A lone tryptophan sits in a loop at the binding site of the target, a NUDIX hydrolase from Bacteroidota. The site also offers aromatic and aliphatic side chains, several glycines and a scattering of charged groups. The binder is an acidic, 64-residue minibinder with three helices. All structures and binding outcomes described here are computed predictions, not measurements.

Target sequence: MDISFIHELEHKLDEDLPGERIQNLMAPPGGEKYRELSLDHMTACVMLLLFPKDNEWHFALIERTSRNPLDKHSGQISLPGGKMTDHDYSFEDCALRETYEEIGVSPDSIGILGHLTPLYVYVSNFLVHPFIGFTTEYPRFTLQKSEVEDIIELPLEHILKSRNKGVTDMEVRDHLIHDVPYYDINGKKLWGATAMIVSEMEYIIRDLL

Starting binder sequence: DDDDVEKIKENIKKVAGLDISNMSEEEKEILVKALLFFDSVVDDDEELEEAYLDLIDKIYDNDN

Modelled complex:
Amino acid sequence: MDISFIHELEHKLDEDLPGERIQNLMAPPGGEKYRELSLDHMTACVMLLLFPKDNEWHFALIERTSRNPLDKHSGQISLPGGKMTDHDYSFEDCALRETYEEIGVSPDSIGILGHLTPLYVYVSNFLVHPFIGFTTEYPRFTLQKSEVEDIIELPLEHILKSRNKGVTDMEVRDHLIHDVPYYDINGKKLWGATAMIVSEMEYIIRDLL
Amino acid sequence: DDDDVEKIKENIKKVAGLDISNMSEEEKEILVKALLFFDSVVDDDEELEEAYLDLIDKIYDNDN
């Protein structure tokens, strides 16, 4: 595996992040006015975990057991993560703990490279802190089946290809919702807050792969 | 956690209390799109999901 990508990525993450403007490329138009942070927000942490597979960098997405409002035939696609608890020593520890609990990858095997721009989610009132970590070897995943239906081991190059991105109209109950940006993940749609986080990562890595 | 679910329900009630009677159809859709950015990092229960979807119905169907 070419470890030089990891070093280059670490350097990029120490620079000024692209931020909300780039995240908003995967947000529906006009929704940014509902992004104002509430003082009583809760905190969640997520992990974009990079790992080697078949001589390529991949990252882990999970299909949750919860319903996907835009696709009733699949669960919601997200990054490993969850709510910060009183037992977490830091946001980073929260991300590591949730990764271990949900997909079974030990904190001791993960090197943290940095973080992405925190993202406020209006309906749930969470501020989401995303981290980027990596493993040096292919991890043996163990899924927590009560929360995780499946894992998606996605080649990192997948998100760089324009054919894997789209905008669609989606039906929620009897209402049609227009112009929803998404990533196509093997026929499933990655959208919403997770897609916005992935969009910032996509921007950062575009010149590194 | 029951406390987290109740906090989310209270936030849904705050959004439901917005005066939508003067919103255009475009403004309503923008609000619904912002609500559809549901955060999947927190475990959802069935009751919370239903409250969320009922809010979307209310925004579109409660024009009065």

Each round applies its edits to the parent, the best design up to that point. Edits always refer to binder residues. The first parent is the starting design, which the model cannot place reliably on the target.

Round 1 makes Glu29Leu in helix 2, and the design comes out behind in the prediction. A carboxylate that can accept hydrogen bonds gives way to a purely hydrophobic side chain. Neither version docks in a trustworthy way, so the setback cannot be tied to a contact. The edit is dropped.

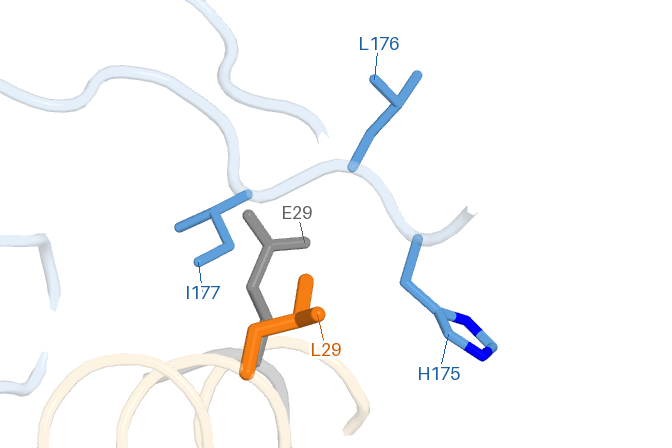
Glu29Leu near target His175, Leu176 and Ile177, with the old binder laid onto the new pose, the old side chain gray, the new one orange and target residues blue. Dashes in these pictures mark polar contacts in a single prediction; only those that persist from model to model count as bonds in the text.

In round 2, Val32Met/Phe37Arg is expected to reduce affinity. Both edits lie in helix 2, where one lengthens a hydrophobic side chain and the other replaces an aromatic ring with a positive charge. The binder's placement stays uncertain, neither edit can be singled out, and the parent stands.

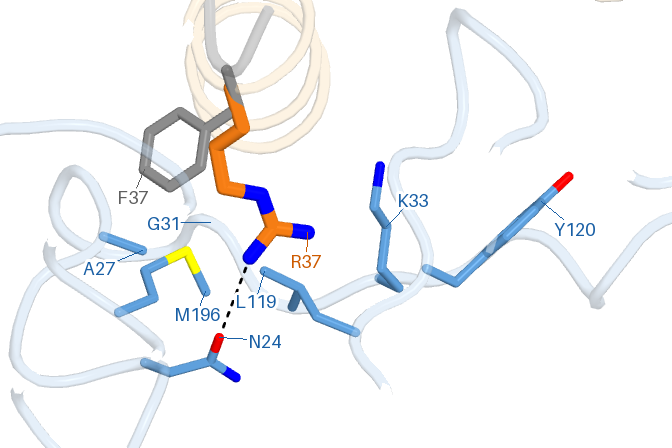
Phe37Arg shown with target Asn24, Ala27, Tyr120 and Met196.

Round 3 tries Val32Phe/Glu49Gln, which is less likely to bind, by the model. Helix 2 gains a bulky ring, while helix 3 loses a negative charge with little change in shape. No dependable contacts are available to say which matters, and both edits are discarded.

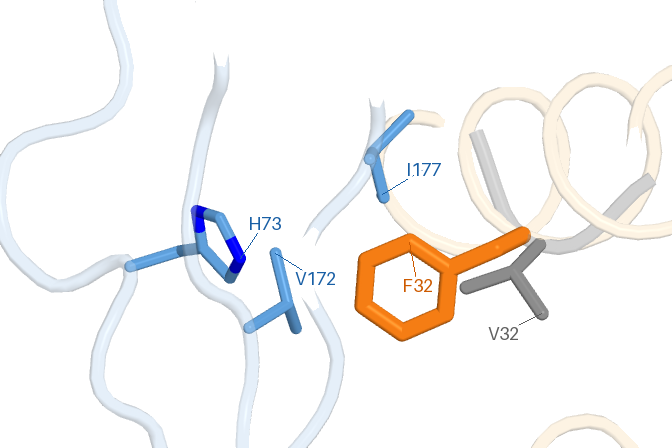
Val32Phe with target His73, Val172 and Ile177, the old binder overlaid on the new pose.

Phe37Met/Ser40Thr, in round 4, leaves predicted affinity about where it was. This variant does have an interpretable pose. The flexible Met37 in helix 2 rests against target Gly192 and Met196, and Thr40, in the following loop, only grazes target Gln76, Ile77, Ser78, Ala193 and Thr194. These contacts bring no clear advantage, so the parent is retained.

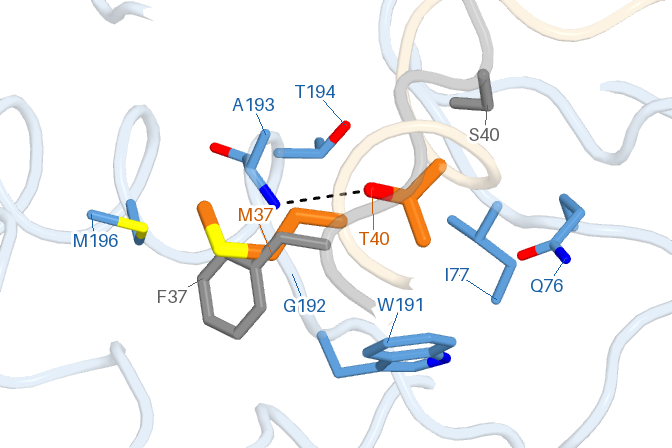
Phe37Met/Ser40Thr among target Gln76, Trp191, Gly192, Thr194 and Met196.

Round 5 introduces Glu29Met/Asp39Phe and is predicted to destabilize the complex. Acidic residues in helix 2 and the loop both become hydrophobic, and no reliable pose emerges. As in round 1, losing Glu29 accompanies a setback, although the loop edit could contribute here. Neither edit is kept.

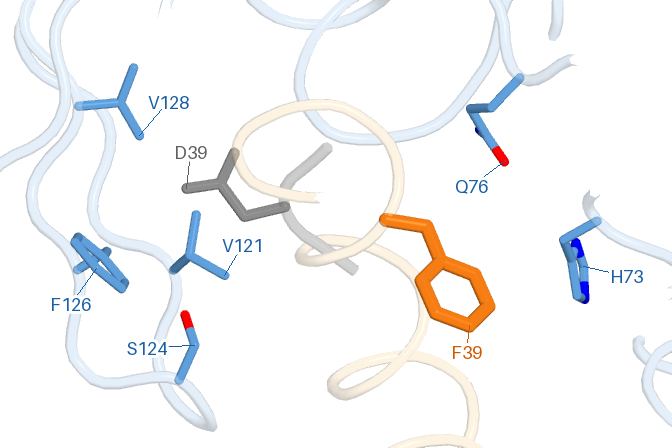
Asp39Phe with target His73, Gln76, Val121, Ser124 and Phe126.

With Asp4Gln/Asp43Tyr in round 6, the modelled interaction is essentially unchanged. Helix 1 trades an acid for a neutral amide, and the loop trades another for an aromatic ring. The docking remains unresolved, and simply trimming the binder's negative charge appears insufficient. The pair is set aside.

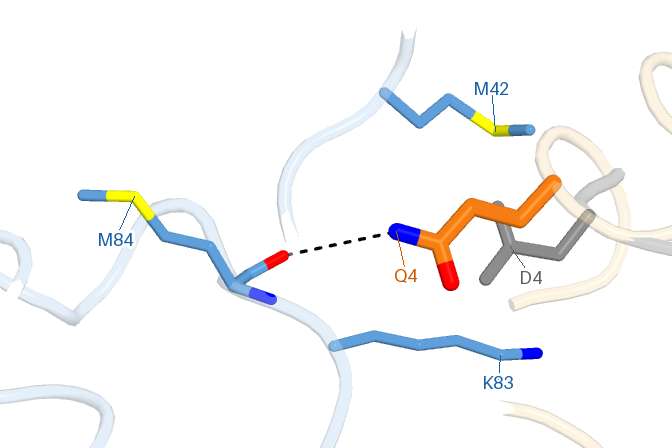
Asp4Gln beside target Met42, Lys83 and Met84.

Round 7, Ser40Thr/Tyr60Leu, comes out level with the parent in the prediction. The loop residue keeps its hydroxyl and gains a methyl group, while a ring near the end of helix 3 becomes a smaller aliphatic side chain. There is no settled pose to interpret, and the parent stays.

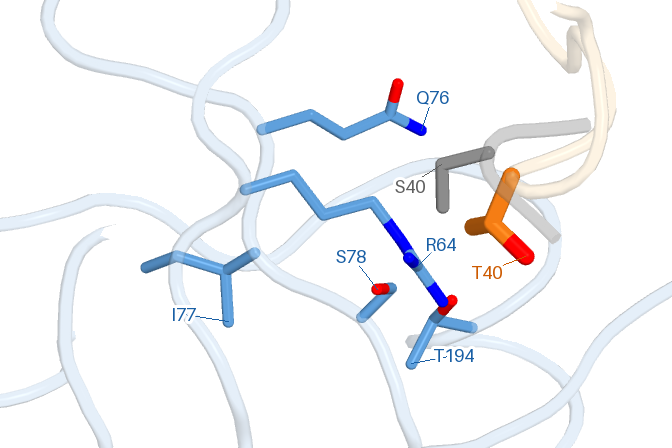
Ser40Thr with target Arg64, Gln76, Ser78 and Thr194.

Round 8 combines Asp39Phe/Ser40Thr and is expected to have little effect on affinity. These adjacent edits make the loop bulkier and less polar without giving the binder a definite position. Thr40 has now appeared with three different partners, each time to no clear effect. The pair is not adopted.

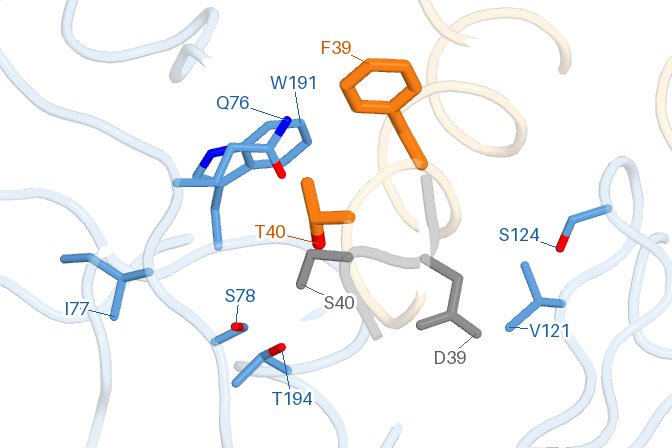
Asp39Phe/Ser40Thr near target Gln76, Ser78, Val121, Ser124 and Trp191.

In round 9, Ile30Leu/Ile56Asn makes the modelled interaction weaker. The helix 2 edit only moves a branch point, whereas the helix 3 edit puts a polar amide in place of a hydrocarbon. Lost hydrophobic packing is a plausible cause, but no reliable structure confirms it. Both isoleucines remain.

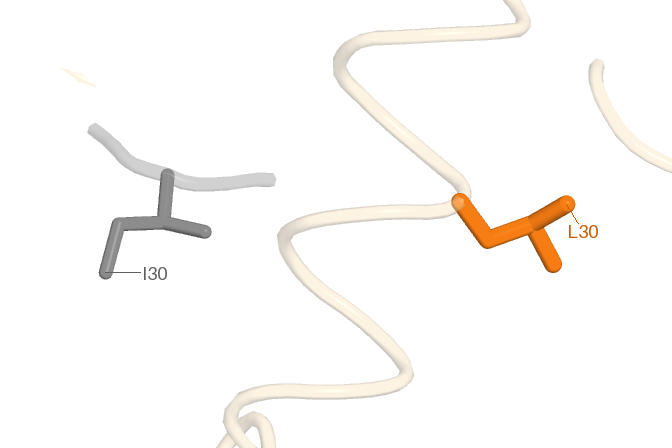
Ile30Leu, with the old binder laid onto the new pose and no target residue close enough to draw.

Asn11Leu/Asp54Gln, in round 10, falls behind the parent in the prediction. Helix 1 loses an amide able to donate and accept hydrogen bonds, and helix 3 loses a charge able to form a salt bridge. With the pose undetermined, the cause is open, and the edits are dropped.

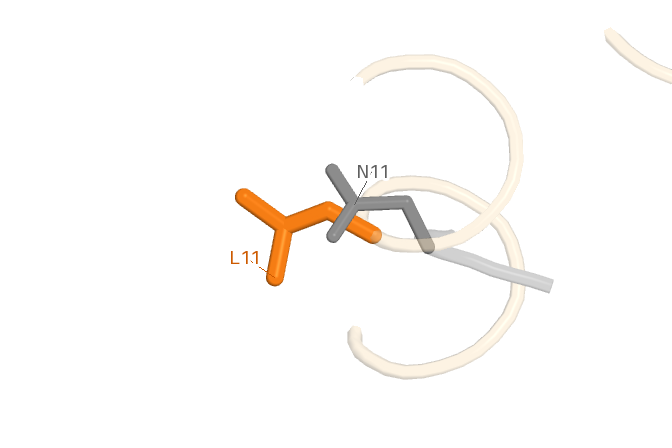
Asn11Leu, with the old binder overlaid on the new pose and no target residue within drawing range.

Round 11 makes Glu50Lys/Asp57Asn, which is expected to reduce affinity. Reversing one charge and neutralizing another leaves helix 3 considerably less acidic. That may suit a site containing several arginines poorly, though the inference has no firm contacts behind it. The parent is unchanged.

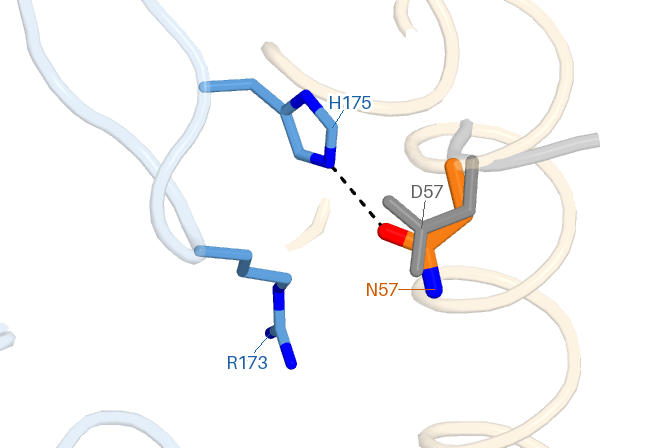
Asp57Asn next to target Arg173 and His175.

In round 12, Leu31Val/Glu49Arg is predicted to destabilize the complex. Valine is shorter than leucine and less favorable in a helix such as helix 2, and arginine reverses a charge on helix 3. Both variants lacking Glu49 have fared worse, but each carries a second edit and neither docks convincingly. This pair is also discarded.

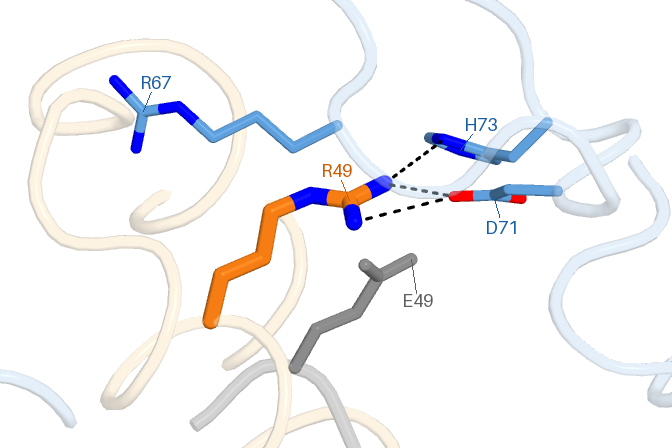
Glu49Arg with target Arg67, Asp71 and His73.

Round 13 tests Asp39Phe alone, and the design is about as likely to bind as the parent, by the model. The pose is still uncertain and the loop edit is not kept. Its neutrality does suggest that Glu29Met was the liability in round 5, in agreement with the result for Glu29Leu.

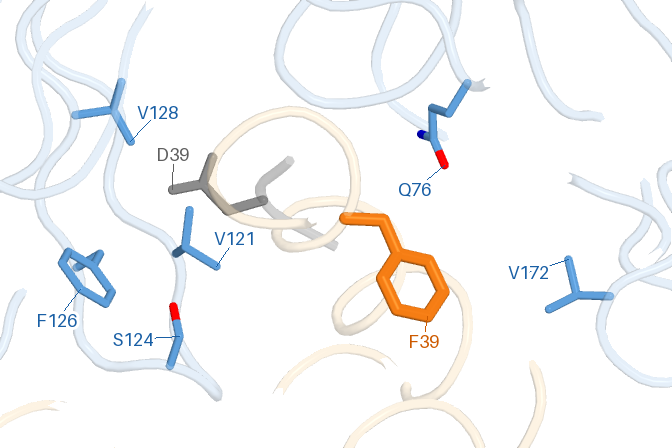
Asp39Phe among target Gln76, Val121, Phe126, Val128 and Val172.

Round 14 makes Val15Ile in helix 1, which is expected to enhance affinity greatly. Where the parent had no dependable placement, the binder now takes a defined pose, with Ile15 lying against target Tyr122. Isoleucine keeps valine's branched shape and adds one carbon. The extra reach probably lets it meet the aromatic side chain, and it may also improve packing within the binder. Because the edit comes alone, the large gain belongs to it, and this design becomes the parent.

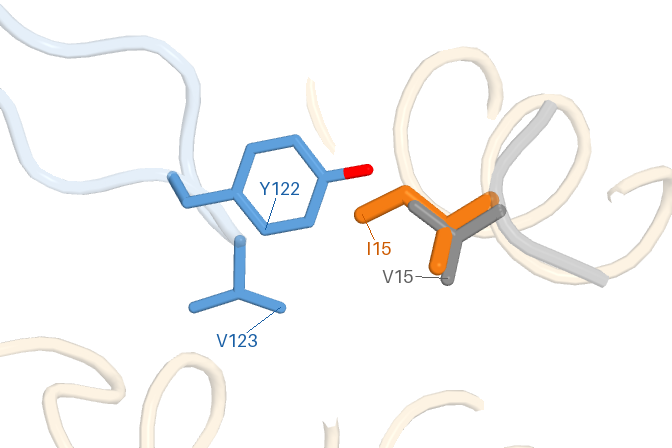
Val15Ile beside target Tyr122 and Val123.

In round 15, Phe37Gln/Tyr60Leu comes out ahead in the prediction. In the parent, Phe37 at the end of helix 2 contacts target Ala27, Pro28, Gly192, Ala193 and Met196, and the slimmer, polar Gln37 keeps only Met196. In helix 3, Leu60 leans on target His175 as the tyrosine did. Elsewhere, binder Asp43 is no longer close to the like charge of target Glu147, while binder Glu49 loses its salt bridge to target Arg67.

The contacts do not readily explain the gain, since packing is lost, although relief of the charge repulsion may help. Tyr60Leu was part of a neutral pair in round 7, but on a different parent, so neither edit can take sole credit. Both are carried forward.

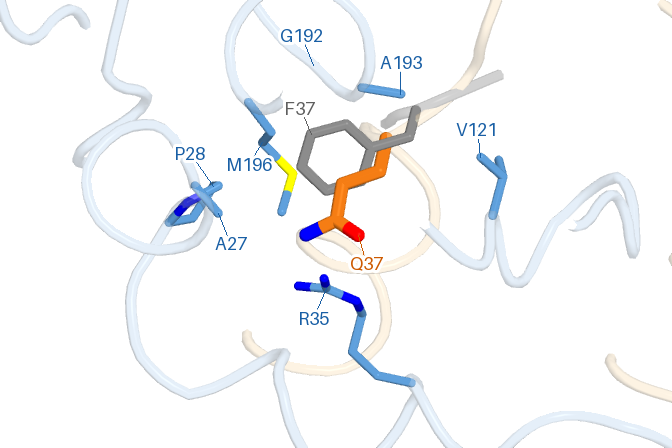
Phe37Gln with target Ala27, Pro28, Gly192, Ala193 and Met196.

Asp44Asn, in round 16, makes no appreciable difference to the modelled interaction. The parent's loop aspartate touches target Ser66 and hydrogen-bonds to the backbone of target Arg67. Asparagine gives up the first contact but keeps the bond, which evidently needs no charge. Binder Asp43 also returns to the vicinity of target Glu147, and binder Ile30 comes away from target Tyr34, with no clear net effect. The parent keeps Asp44.

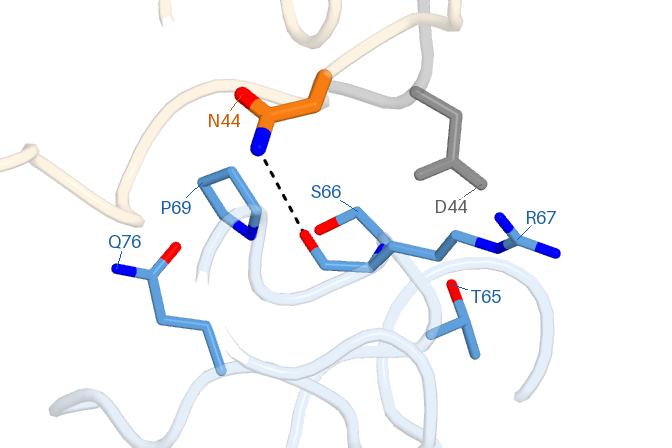
Asp44Asn near target Thr65, Ser66, Arg67 and Pro69.

Round 17 tries Val41Ser/Asp54Tyr, and the design is far less likely to bind, by the model. In the parent, Val41 in the loop nestles against target Gly82 and Phe126, and Asp54 in helix 3 forms a salt bridge with target Arg173. Serine offers much less nonpolar surface than valine, and tyrosine cannot supply the negative charge. The variant no longer has a reliable pose. Either loss, or both together, could be responsible, and the edits are rejected.

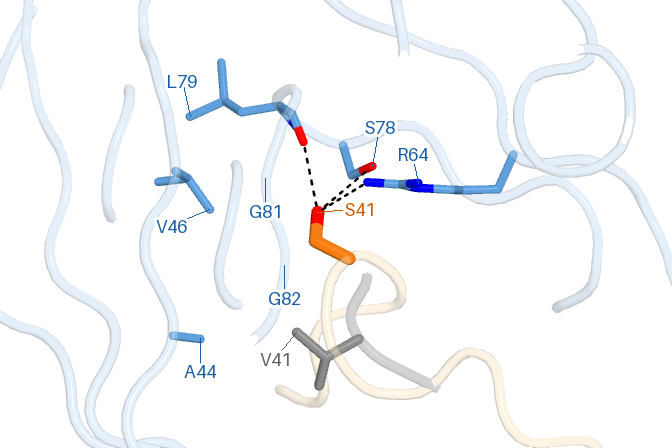
Val41Ser among target Ala44, Val46, Arg64, Ser78, Gly81 and Gly82.

In round 18, Val41Thr/Tyr52Val is predicted to stabilize the complex. Where Val41 met target Gly82 and Phe126, Thr41 sits against target Arg64 and Gly81 and hydrogen-bonds to Arg64 and Ser78. Threonine has valine's branched outline but carries a hydroxyl, which seems to suit this partly polar spot. Serine has the hydroxyl without the branch, though its partner edit in round 17 clouds that comparison.

In helix 3, Tyr52 reached target Pro69, Leu70 and Val123, and the smaller Val52 retains only Val123. Further off, binder Glu29 gains a hydrogen bond to target His178, binder Leu36 comes against target Val172 and Trp191, and binder Gln37 leaves target Met196. These changes suggest that the binder reseats itself somewhat. The gain belongs to the pair, and both edits are kept.

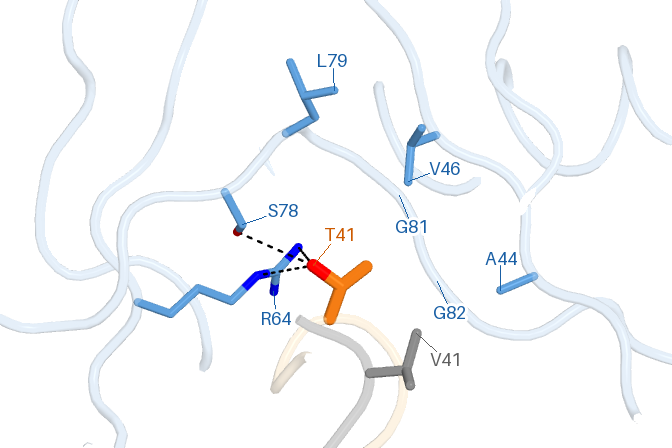
Val41Thr among target Ala44, Val46, Arg64, Ser78, Gly81 and Gly82.

The best design overall is that of round 18, carrying Val15Ile/Phe37Gln/Val41Thr/Tyr52Val/Tyr60Leu. It comes out far ahead of the starting design in the prediction, and its interface is modelled with confidence.

Final binder sequence: DDDDVEKIKENIKKIAGLDISNMSEEEKEILVKALLQFDSTVDDDEELEEAVLDLIDKILDNDN

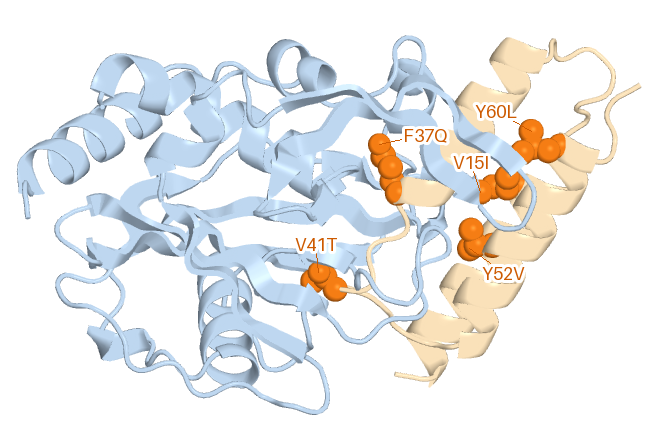
The whole final complex, with the target pale blue, the binder pale orange and the side chains that differ from the start as orange spheres.

Against this target, the predictions favor hydrophobic coverage of target Tyr122 and Val123. Isoleucine at binder position 15 is the best-supported choice, and binder Leu31, Leu35, Phe38 and Val52 share that patch, with the amide of Asn11 hydrogen-bonding to its backbone. Another nonpolar group, binder Val32, Leu36 and Ile56, covers the surface formed by target Val172, Ile177 and Trp191. Large rings appear dispensable at binder positions 37, 52 and 60, where glutamine, valine and leucine meet target Gly192, Val123 and His175, respectively.

In the binder's loop, the predictions favor a small branched residue at position 41, with threonine able to bond to target Arg64 and Ser78, while neighboring Ser40 bonds to target Gln76. They also favor keeping acids that have partners: binder Glu29 with target His178, Asp43 with target Lys83, Glu46 with target Arg67, and Asp54 and Asp57 with target Arg173. Of these, only Glu29 is tested by a single edit, and Asp43 is replaced without clear cost in an early pair.

The changes to avoid are hydrophobic replacements for binder Glu29 and, on the weaker evidence of paired edits, removing or reversing the helix 3 charges at positions 49, 50, 54 and 57, enlarging Val32, or shrinking position 41 to serine. Negative charge also needs careful placement, since binder Asp57 and Asp61 remain close to target Asp174 in the modelled complex.